Mutating a minibinder against a DUF2726 domain-containing protein

The target, a DUF2726 domain-containing protein from Posidoniimonas corsicana: MPKRSPLLDSDSRSPYSPQPRLISAGELRFYHTVLEPGFGNRFYIGVQVPMTAVLRVDEDQWDRAAGRKIRQKRFDFVLAYPKTFRIAAVIELDDLTHRSPSRRRRDRFVEEALLQAGVLLVRIPVYRKYDAKRIRAMIQRRLREHRTRKNTA

The starting design, a 65-residue minibinder: MKKEEKIGGYTVELEKSESGKYYKVILYGDKPTLPFFGNTGLFLKEKDAEKEYNHNLEEAKSLSK

This is the structural model for those sequences.
Amino acid sequence: MPKRSPLLDSDSRSPYSPQPRLISAGELRFYHTVLEPGFGNRFYIGVQVPMTAVLRVDEDQWDRAAGRKIRQKRFDFVLAYPKTFRIAAVIELDDLTHRSPSRRRRDRFVEEALLQAGVLLVRIPVYRKYDAKRIRAMIQRRLREHRTRKNTA
Amino acid sequence: MKKEEKIGGYTVELEKSESGKYYKVILYGDKPTLPFFGNTGLFLKEKDAEKEYNHNLEEAKSLSK
Repeated sequence: MPKRSPLLDSDSRSPYSPQPRLISAGELRFYHTVLEPGFGNRFYIGVQVPMTAVLRVDEDQWDRAAGRKIRQKRFDFVLAYPKTFRIAAVIELDDLTHRSPSRRRRDRFVEEALLQAGVLLVRIPVYRKYDAKRIRAMIQRRLREHRTRKNTA
Repeated sequence: MKKEEKIGGYTVELEKSESGKYYKVILYGDKPTLPFFGNTGLFLKEKDAEKEYNHNLEEAKSLSK
């Protein structure tokens, strides 16, 4: 047999190459203009975080639809407390102009799962230019209100 | 149920989700030339969603001045 592993030839024929960057250009712009300046000193800012790092599913559900759905989702940004890595918020950038019906169904699943699990989700439209101070103030307010609702519920 | 107001090129919305299990509260700008502040908030209780909707109304008024 001429080869045992058709995906690996010589170095000049590797099927693998590095990604040019970890996140998209739009995500990078949001990170640098909004998130890092406002939250980088107080939170760990995770990018491209698997939903399975944020939510657990009951063991009897892992091999069912609920478990399969969370294994395939990654979040754009997660704020975590730096000492404990407890999740403070999930932040998603949305392109509202390109929503399909199947995308909307996935969005509803994610929204419901996070909300019922008590995880704060903030969705922010993709724009060319952000009012960074207002967005940071809104996120900070949502974090405070979320803690208050969890403490009194 | 659904609430909607338009203020100075911004739209403020509150709606119950299609499943009926939660509420969505939305602020967004309607034109690409506006300075944008937009977001979607999610709430289990209508009272919490209404509080956020009213906050978004004030934000839209502030952005329109």

The site on the target includes a strand from L121 to P125, a loop from Y127 to D131, and two helical stretches. One presents R108, E111, E112 and L115, and the other sets M138 among R134, R141, R142, E145 and R149. Below, residues numbered up to 65 are the binder's, and higher numbers are the target's. All structures and changes in binding are computed predictions, not measurements. Each design is compared with the working design, the best so far, which is initially the starting sequence.

If the binder carried K24L and F43Q, would its predicted binding get stronger? No, it would weaken greatly. In the starting design, K24 on the third strand forms a salt bridge with target E111, and F43 on the fourth rests against R149. The mutant cannot be placed reliably on the target, so its contacts are unknown. Losing the charge, the aromatic ring or both may be responsible.

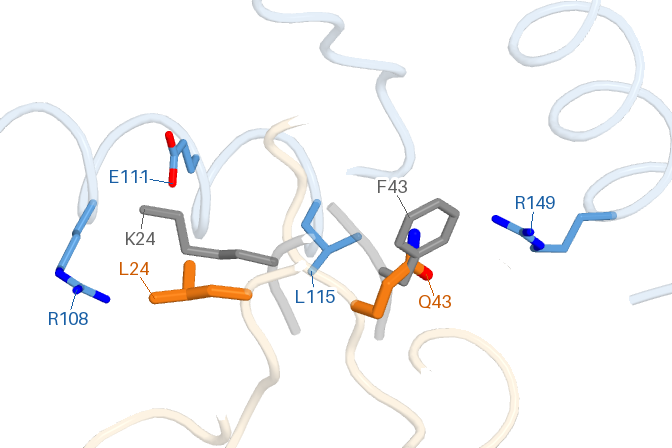
K24L and F43Q are shown with old side chains in gray, new ones in orange, and target R108, E111, L115 and R149 in blue. Each close-up shows one of several predicted models, with close polar atoms joined by dashes; the text follows the consensus of the predictions, so the two can differ.

Does the E59F variant enhance predicted binding? No, it reduces it sharply. E59, on the binder's helix, pairs with target R134. Phenylalanine still lies against that arginine but cannot balance its charge, and the hydrogen bond from binder S62 to R134 also disappears. Nonpolar contact appears to be a poor substitute for these polar bonds.

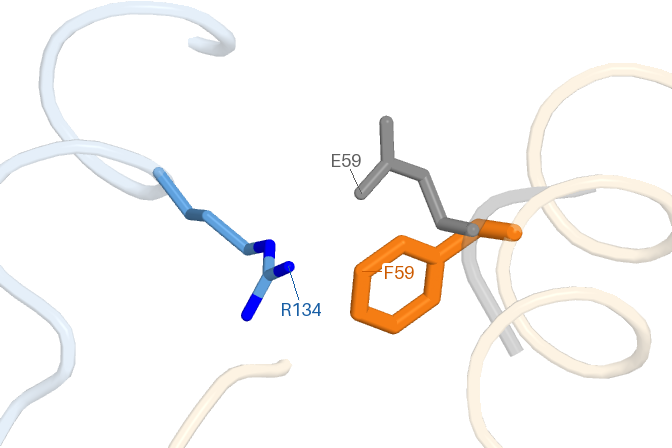
E59F is shown with target R134.

Is the effect of N39M with L42Y on predicted affinity positive, negative or null? Positive, and both mutations enter the working design. They lie on the fourth strand, which pairs with the target's strand through backbone hydrogen bonding between binder T40 and target R123. N39 touches target M138 and hydrogen-bonds to R142, whereas methionine settles against the hydrophobic V122, I124 and M138. Y42 keeps the leucine's contacts with E111, L115 and L121 and adds packing and a hydrogen bond to R123.

Either mutation could supply the gain. Their fuller packing seems to outweigh the loss of polar bonds from binder E18 to target R108 and from binder Y22 and K24 to target E111.

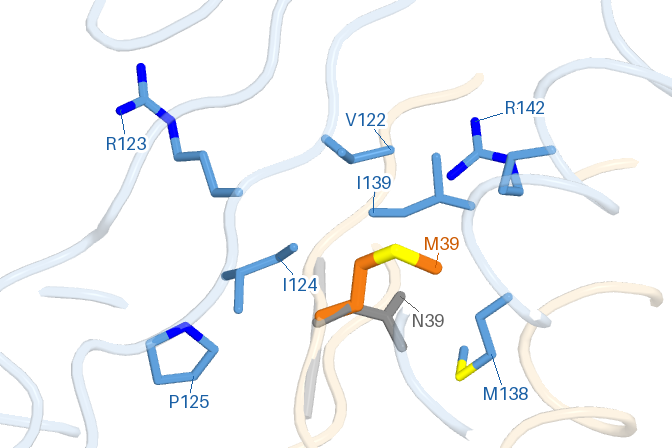
N39M is shown among target residues including V122, I124, M138 and R142.

Imagine a binder that differs from the working design only by E18P and Y28A. How would its predicted affinity compare? It would be roughly unchanged, so neither is kept. Loop residue E18 makes a backbone hydrogen bond with target D107 but also brings like charges together. Proline lies against R108 instead, perhaps shedding an attraction and a repulsion at once. Y28, on the third strand, only grazes target R104, so alanine has little contact to lose.

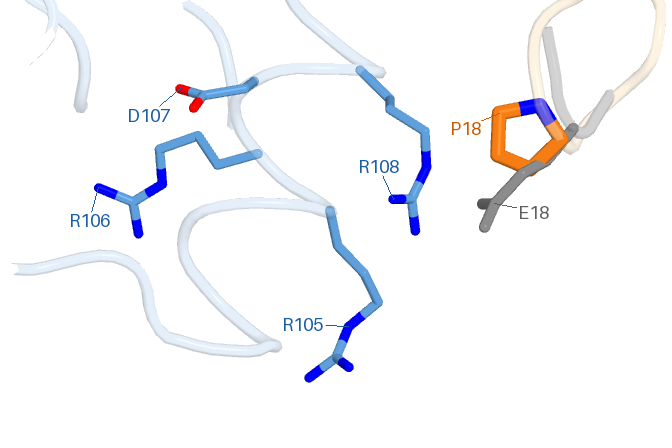
E18P is shown beside target R105 through R108.

Would L34E make the modelled binding stronger? No, it would stay about the same, and the working design keeps its leucine. L34 sits in a loop with no lasting target contact. Glutamate reaches target Y127 and K129 and forms a salt bridge with R128. The added contacts bring no clear benefit, possibly because an exposed ion pair gains little over being surrounded by water.

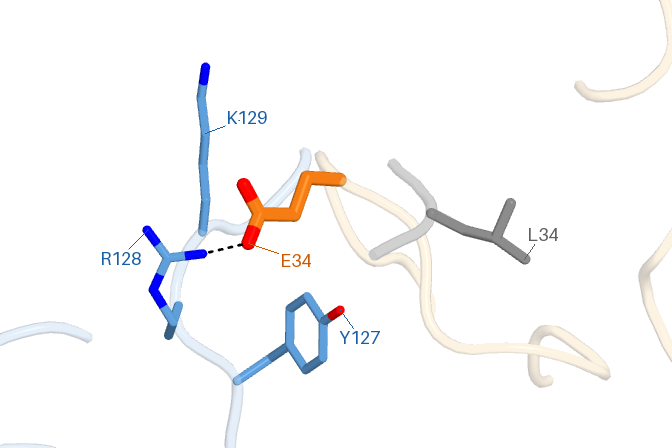
L34E is shown with target Y127, R128 and K129.

Does the F37V variant enhance computed binding? Yes, it does, and V37 is carried forward. In this loop, phenylalanine contacts target R134, I135 and M138. Valine keeps R134 and M138 and exchanges I135 for D131, while binder M39 now reaches I139. The smaller side chain may let the loop and adjoining strand fit more closely against the target.

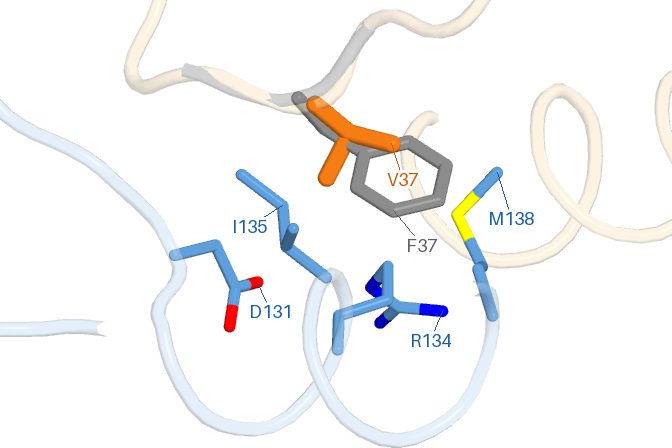
F37V is shown with target D131, R134, I135 and M138.

Is the combined effect of E18R and E59G on predicted affinity positive, negative or null? Negative, so both are dropped. R18 leaves target D107 and lies against R108, another positive residue. G59 gives up the salt bridge with R134 and the packing against R134 and M138, and glycine also tends to destabilize helices. Either mutation could account for the decline.

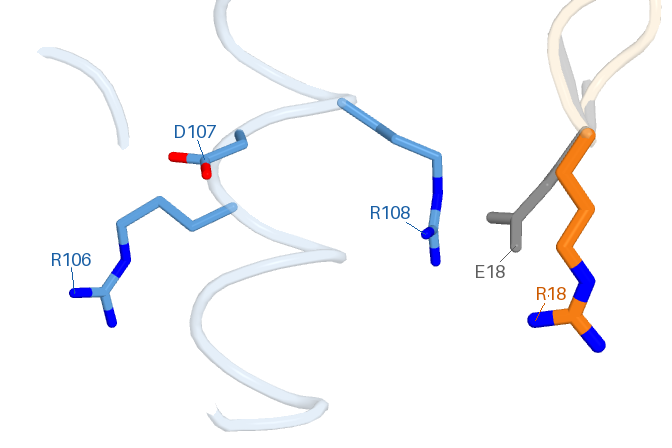
E18R is shown near target R106, D107 and R108.

Suppose only H55F is added to the working design. How would the expected affinity compare? It would be lower, and H55 stays. From the binder's helix, histidine leans on target R141 and hydrogen-bonds to E145. Phenylalanine preserves the R141 contact but has no polar ring atoms for the bond, which probably explains part of the loss. Binder V37 also loses touch with target M138, and M39 with I139.

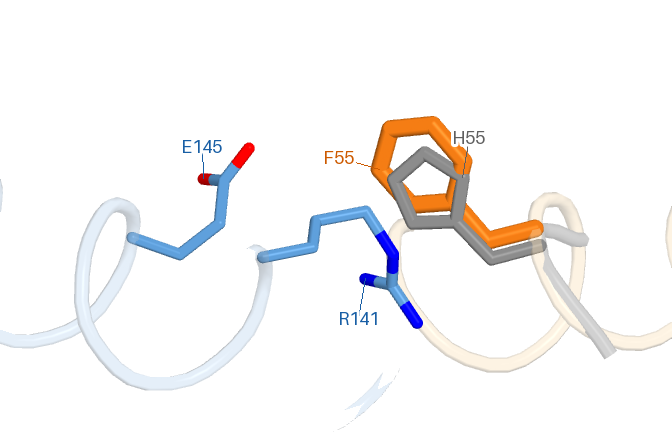
H55F is shown with target R141 and E145.

If the binder carried L44H and E59I, would its predicted binding get stronger? No, it would weaken instead. Loop position 44 touches target L115 with either side chain, although histidine is a more polar neighbor for it. I59 retains contact with M138 but lets go of R134. The missing salt bridge is a likely cause, in line with the earlier mutations at 59, though L44H may contribute.

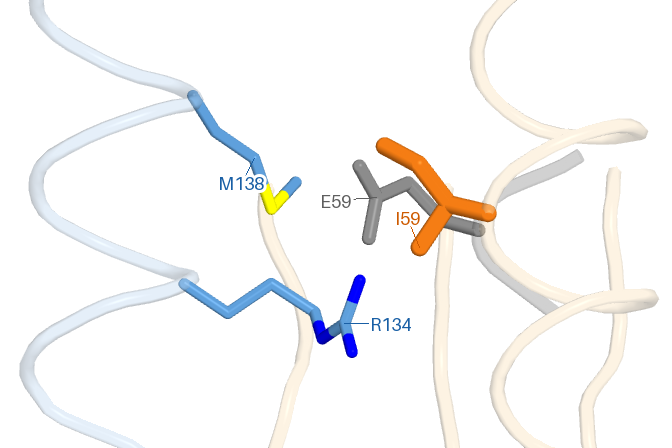
E59I is shown with target R134 and M138.

Does the K45E variant enhance modelled binding? No, it is essentially unaltered, and K45 remains. Neither side chain at this loop position holds a contact with the target, which probably explains why reversing the charge matters so little. Binder F43 loses its contact with target R149 and F36 gains one with K129, with no clear net effect.

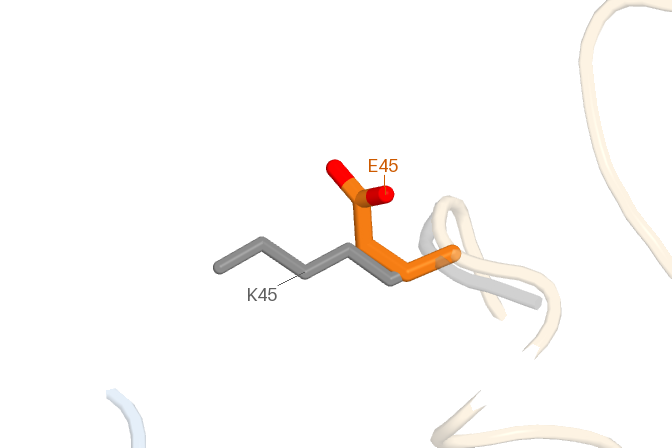
K45E is shown, with no target residue near enough to draw.

Do S17T and N56E together have a positive, negative or null effect on predicted affinity? Strongly negative. Loop residue S17 only brushes target D107, and threonine makes no lasting contact. On the helix, N56 skims M138, while glutamate forms a salt bridge with R141. These local contacts do not explain so large a drop. Binder E18 and S19 lose their backbone hydrogen bonds with D107, so a wider shift may be involved.

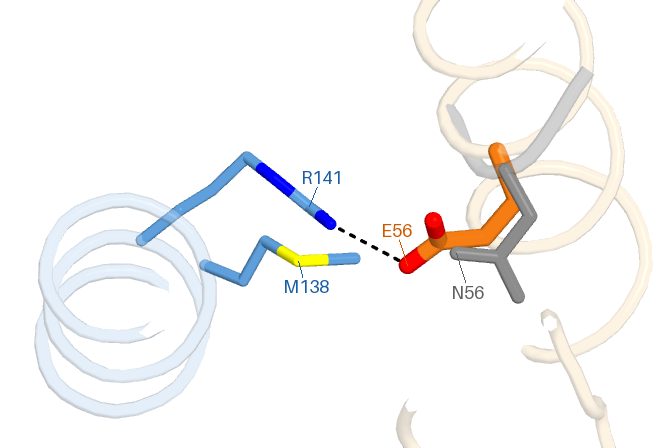
N56E is shown with target M138 and R141.

Imagine the working design with just E52W and E59K added. How would its predicted affinity compare? It would be much lower. E52, on the helix, forms a salt bridge with target R141, despite lying near the like charge of E145. Tryptophan spreads across M138, R141 and R142 without offering a countercharge, and K59 loses hold of R134 and M138. Removing acids and adding a lysine opposite an arginine-rich helix plausibly spoils the charge match, though each mutation's share is unknown.

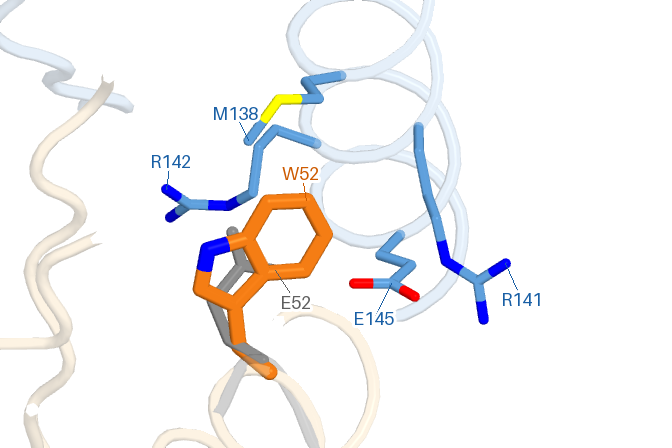
E52W is shown with target M138, R141, R142 and E145.

Would E18M with D48G strengthen the computed binding? No, it would stay about the same, and neither is adopted. M18 keeps a backbone hydrogen bond and packing with target D107 while removing the charge repulsion. G48, on the helix, gives up the aspartate's salt bridge with R149. That bridge may be dispensable, or the two mutations may offset each other.

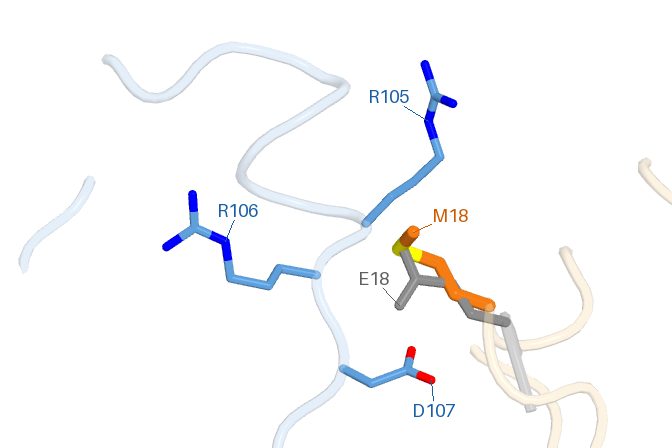
E18M is shown beside target R105, R106 and D107.

Does the variant with G38I and D48W enhance predicted binding? No, it reduces it greatly. G38, on the fourth strand, lies just within reach of target R123, I124, P125 and Y127. Isoleucine inserts a branched side chain against L96 and P125, which may disturb the close approach of the strands. W48 still touches R149 but loses the salt bridge. Since the previous design tolerates losing that bridge, added bulk at one or both positions is the likelier cause.

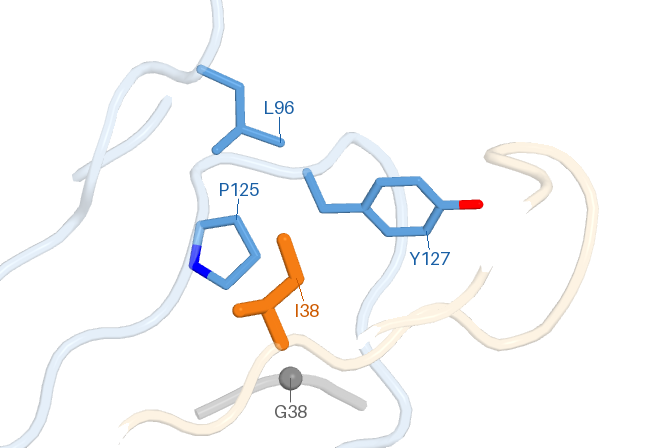
G38I is shown with target L96, P125 and Y127.

Is the effect of E18K with Y42L on expected affinity positive, negative or null? Negative, by a wide margin. Restoring leucine at 42 preserves contact with target E111, L115 and L121 but removes the packing and hydrogen bond with R123. K18 leaves D107 for the like charge of R108, as arginine does at this position. The result fits a useful role for the tyrosine, but repulsion at 18 could also matter.

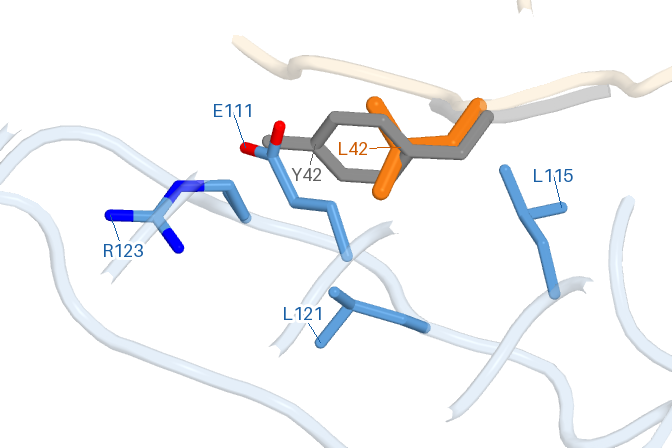
Y42L is shown with target E111, L115, L121 and R123.

Picture a binder that differs from the working design only by S62W. How would its modelled affinity compare? It would be lower, so S62 is retained. Near the end of the helix, the serine hydrogen-bonds to target R134, while tryptophan merely rests against it. As with E59F, this arginine seems to prefer a polar partner to a large ring. Binder E18 and S19 also lose their backbone bonds with D107.

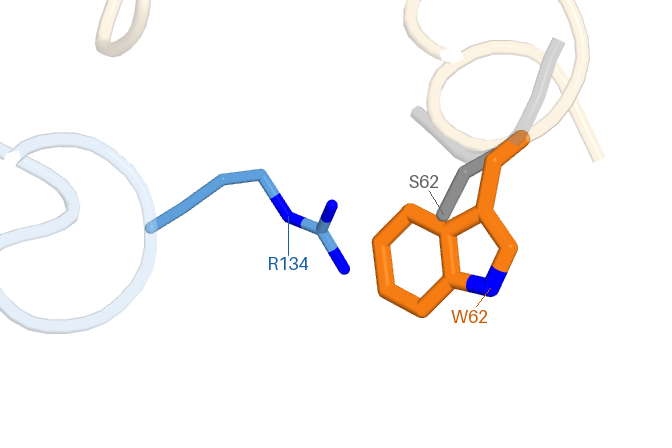
S62W is shown with target R134.

If the binder carried L34E and P35N, would its predicted binding get stronger? Yes, it would, and both join the working design. Neither L34 nor P35 engages the target consistently, whereas E34 touches K129 and N35 touches D131. In the same binder loop, T33 gains a backbone hydrogen bond with Y127 and F36 settles against P125 and Y130, although M39 loses I139. L34E alone makes little difference in an earlier working design, which points to P35N or the combination. Removing the rigid proline may free this loop to follow the target's.

This design is the best overall. It carries L34E, P35N, F37V, N39M and L42Y, has a confidently modelled interface, and is predicted to bind far better than the starting design.

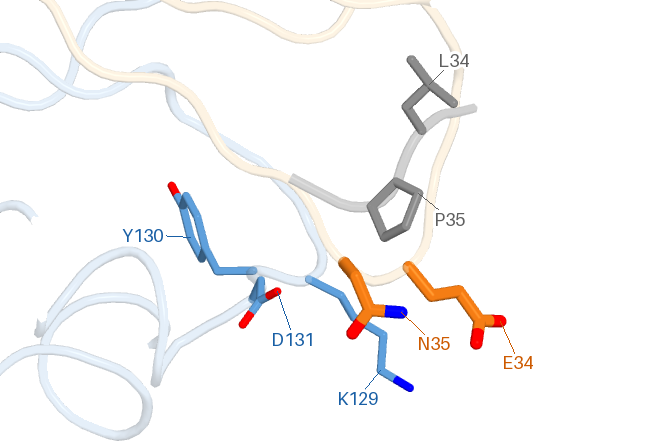
L34E and P35N are shown with target K129, Y130 and D131.

The final sequence: MKKEEKIGGYTVELEKSESGKYYKVILYGDKPTENFVGMTGYFLKEKDAEKEYNHNLEEAKSLSK

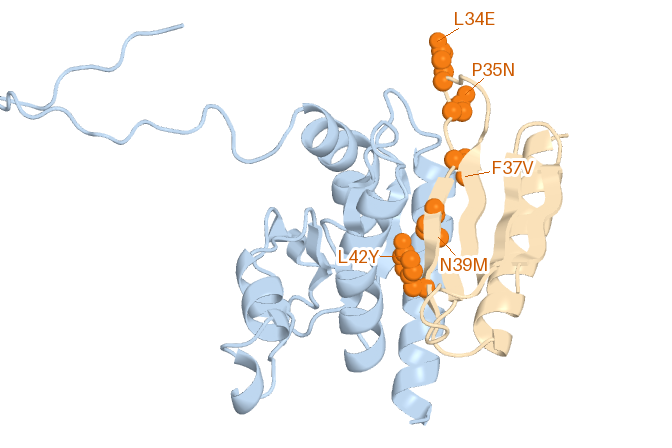
The whole final complex is shown with the target in pale blue, the binder in pale orange, and side chains that differ from the start as orange spheres.

Against this target, the predictions favor a binder whose strand pairs with target R123 through T40, flanked by a flexible hydrophobic side chain at 39 and a tyrosine at 42 that both packs and hydrogen-bonds. In the preceding loop, they favor a compact valine at 37, glutamate and asparagine together at 34 and 35, and a backbone that lets T33 and F36 bond with the target's loop.

Along the binder's helix, they favor polar partners for the target's charges: glutamate at 59 and serine at 62 for R134, histidine at 55 for E145, and probably glutamate at 52 for R141. They argue against phenylalanine at 55 or 59 and tryptophan at 62. Less certainly, because the mutations come in pairs, they also argue against a positive charge at 18 and added bulk at 38, 48 or 52.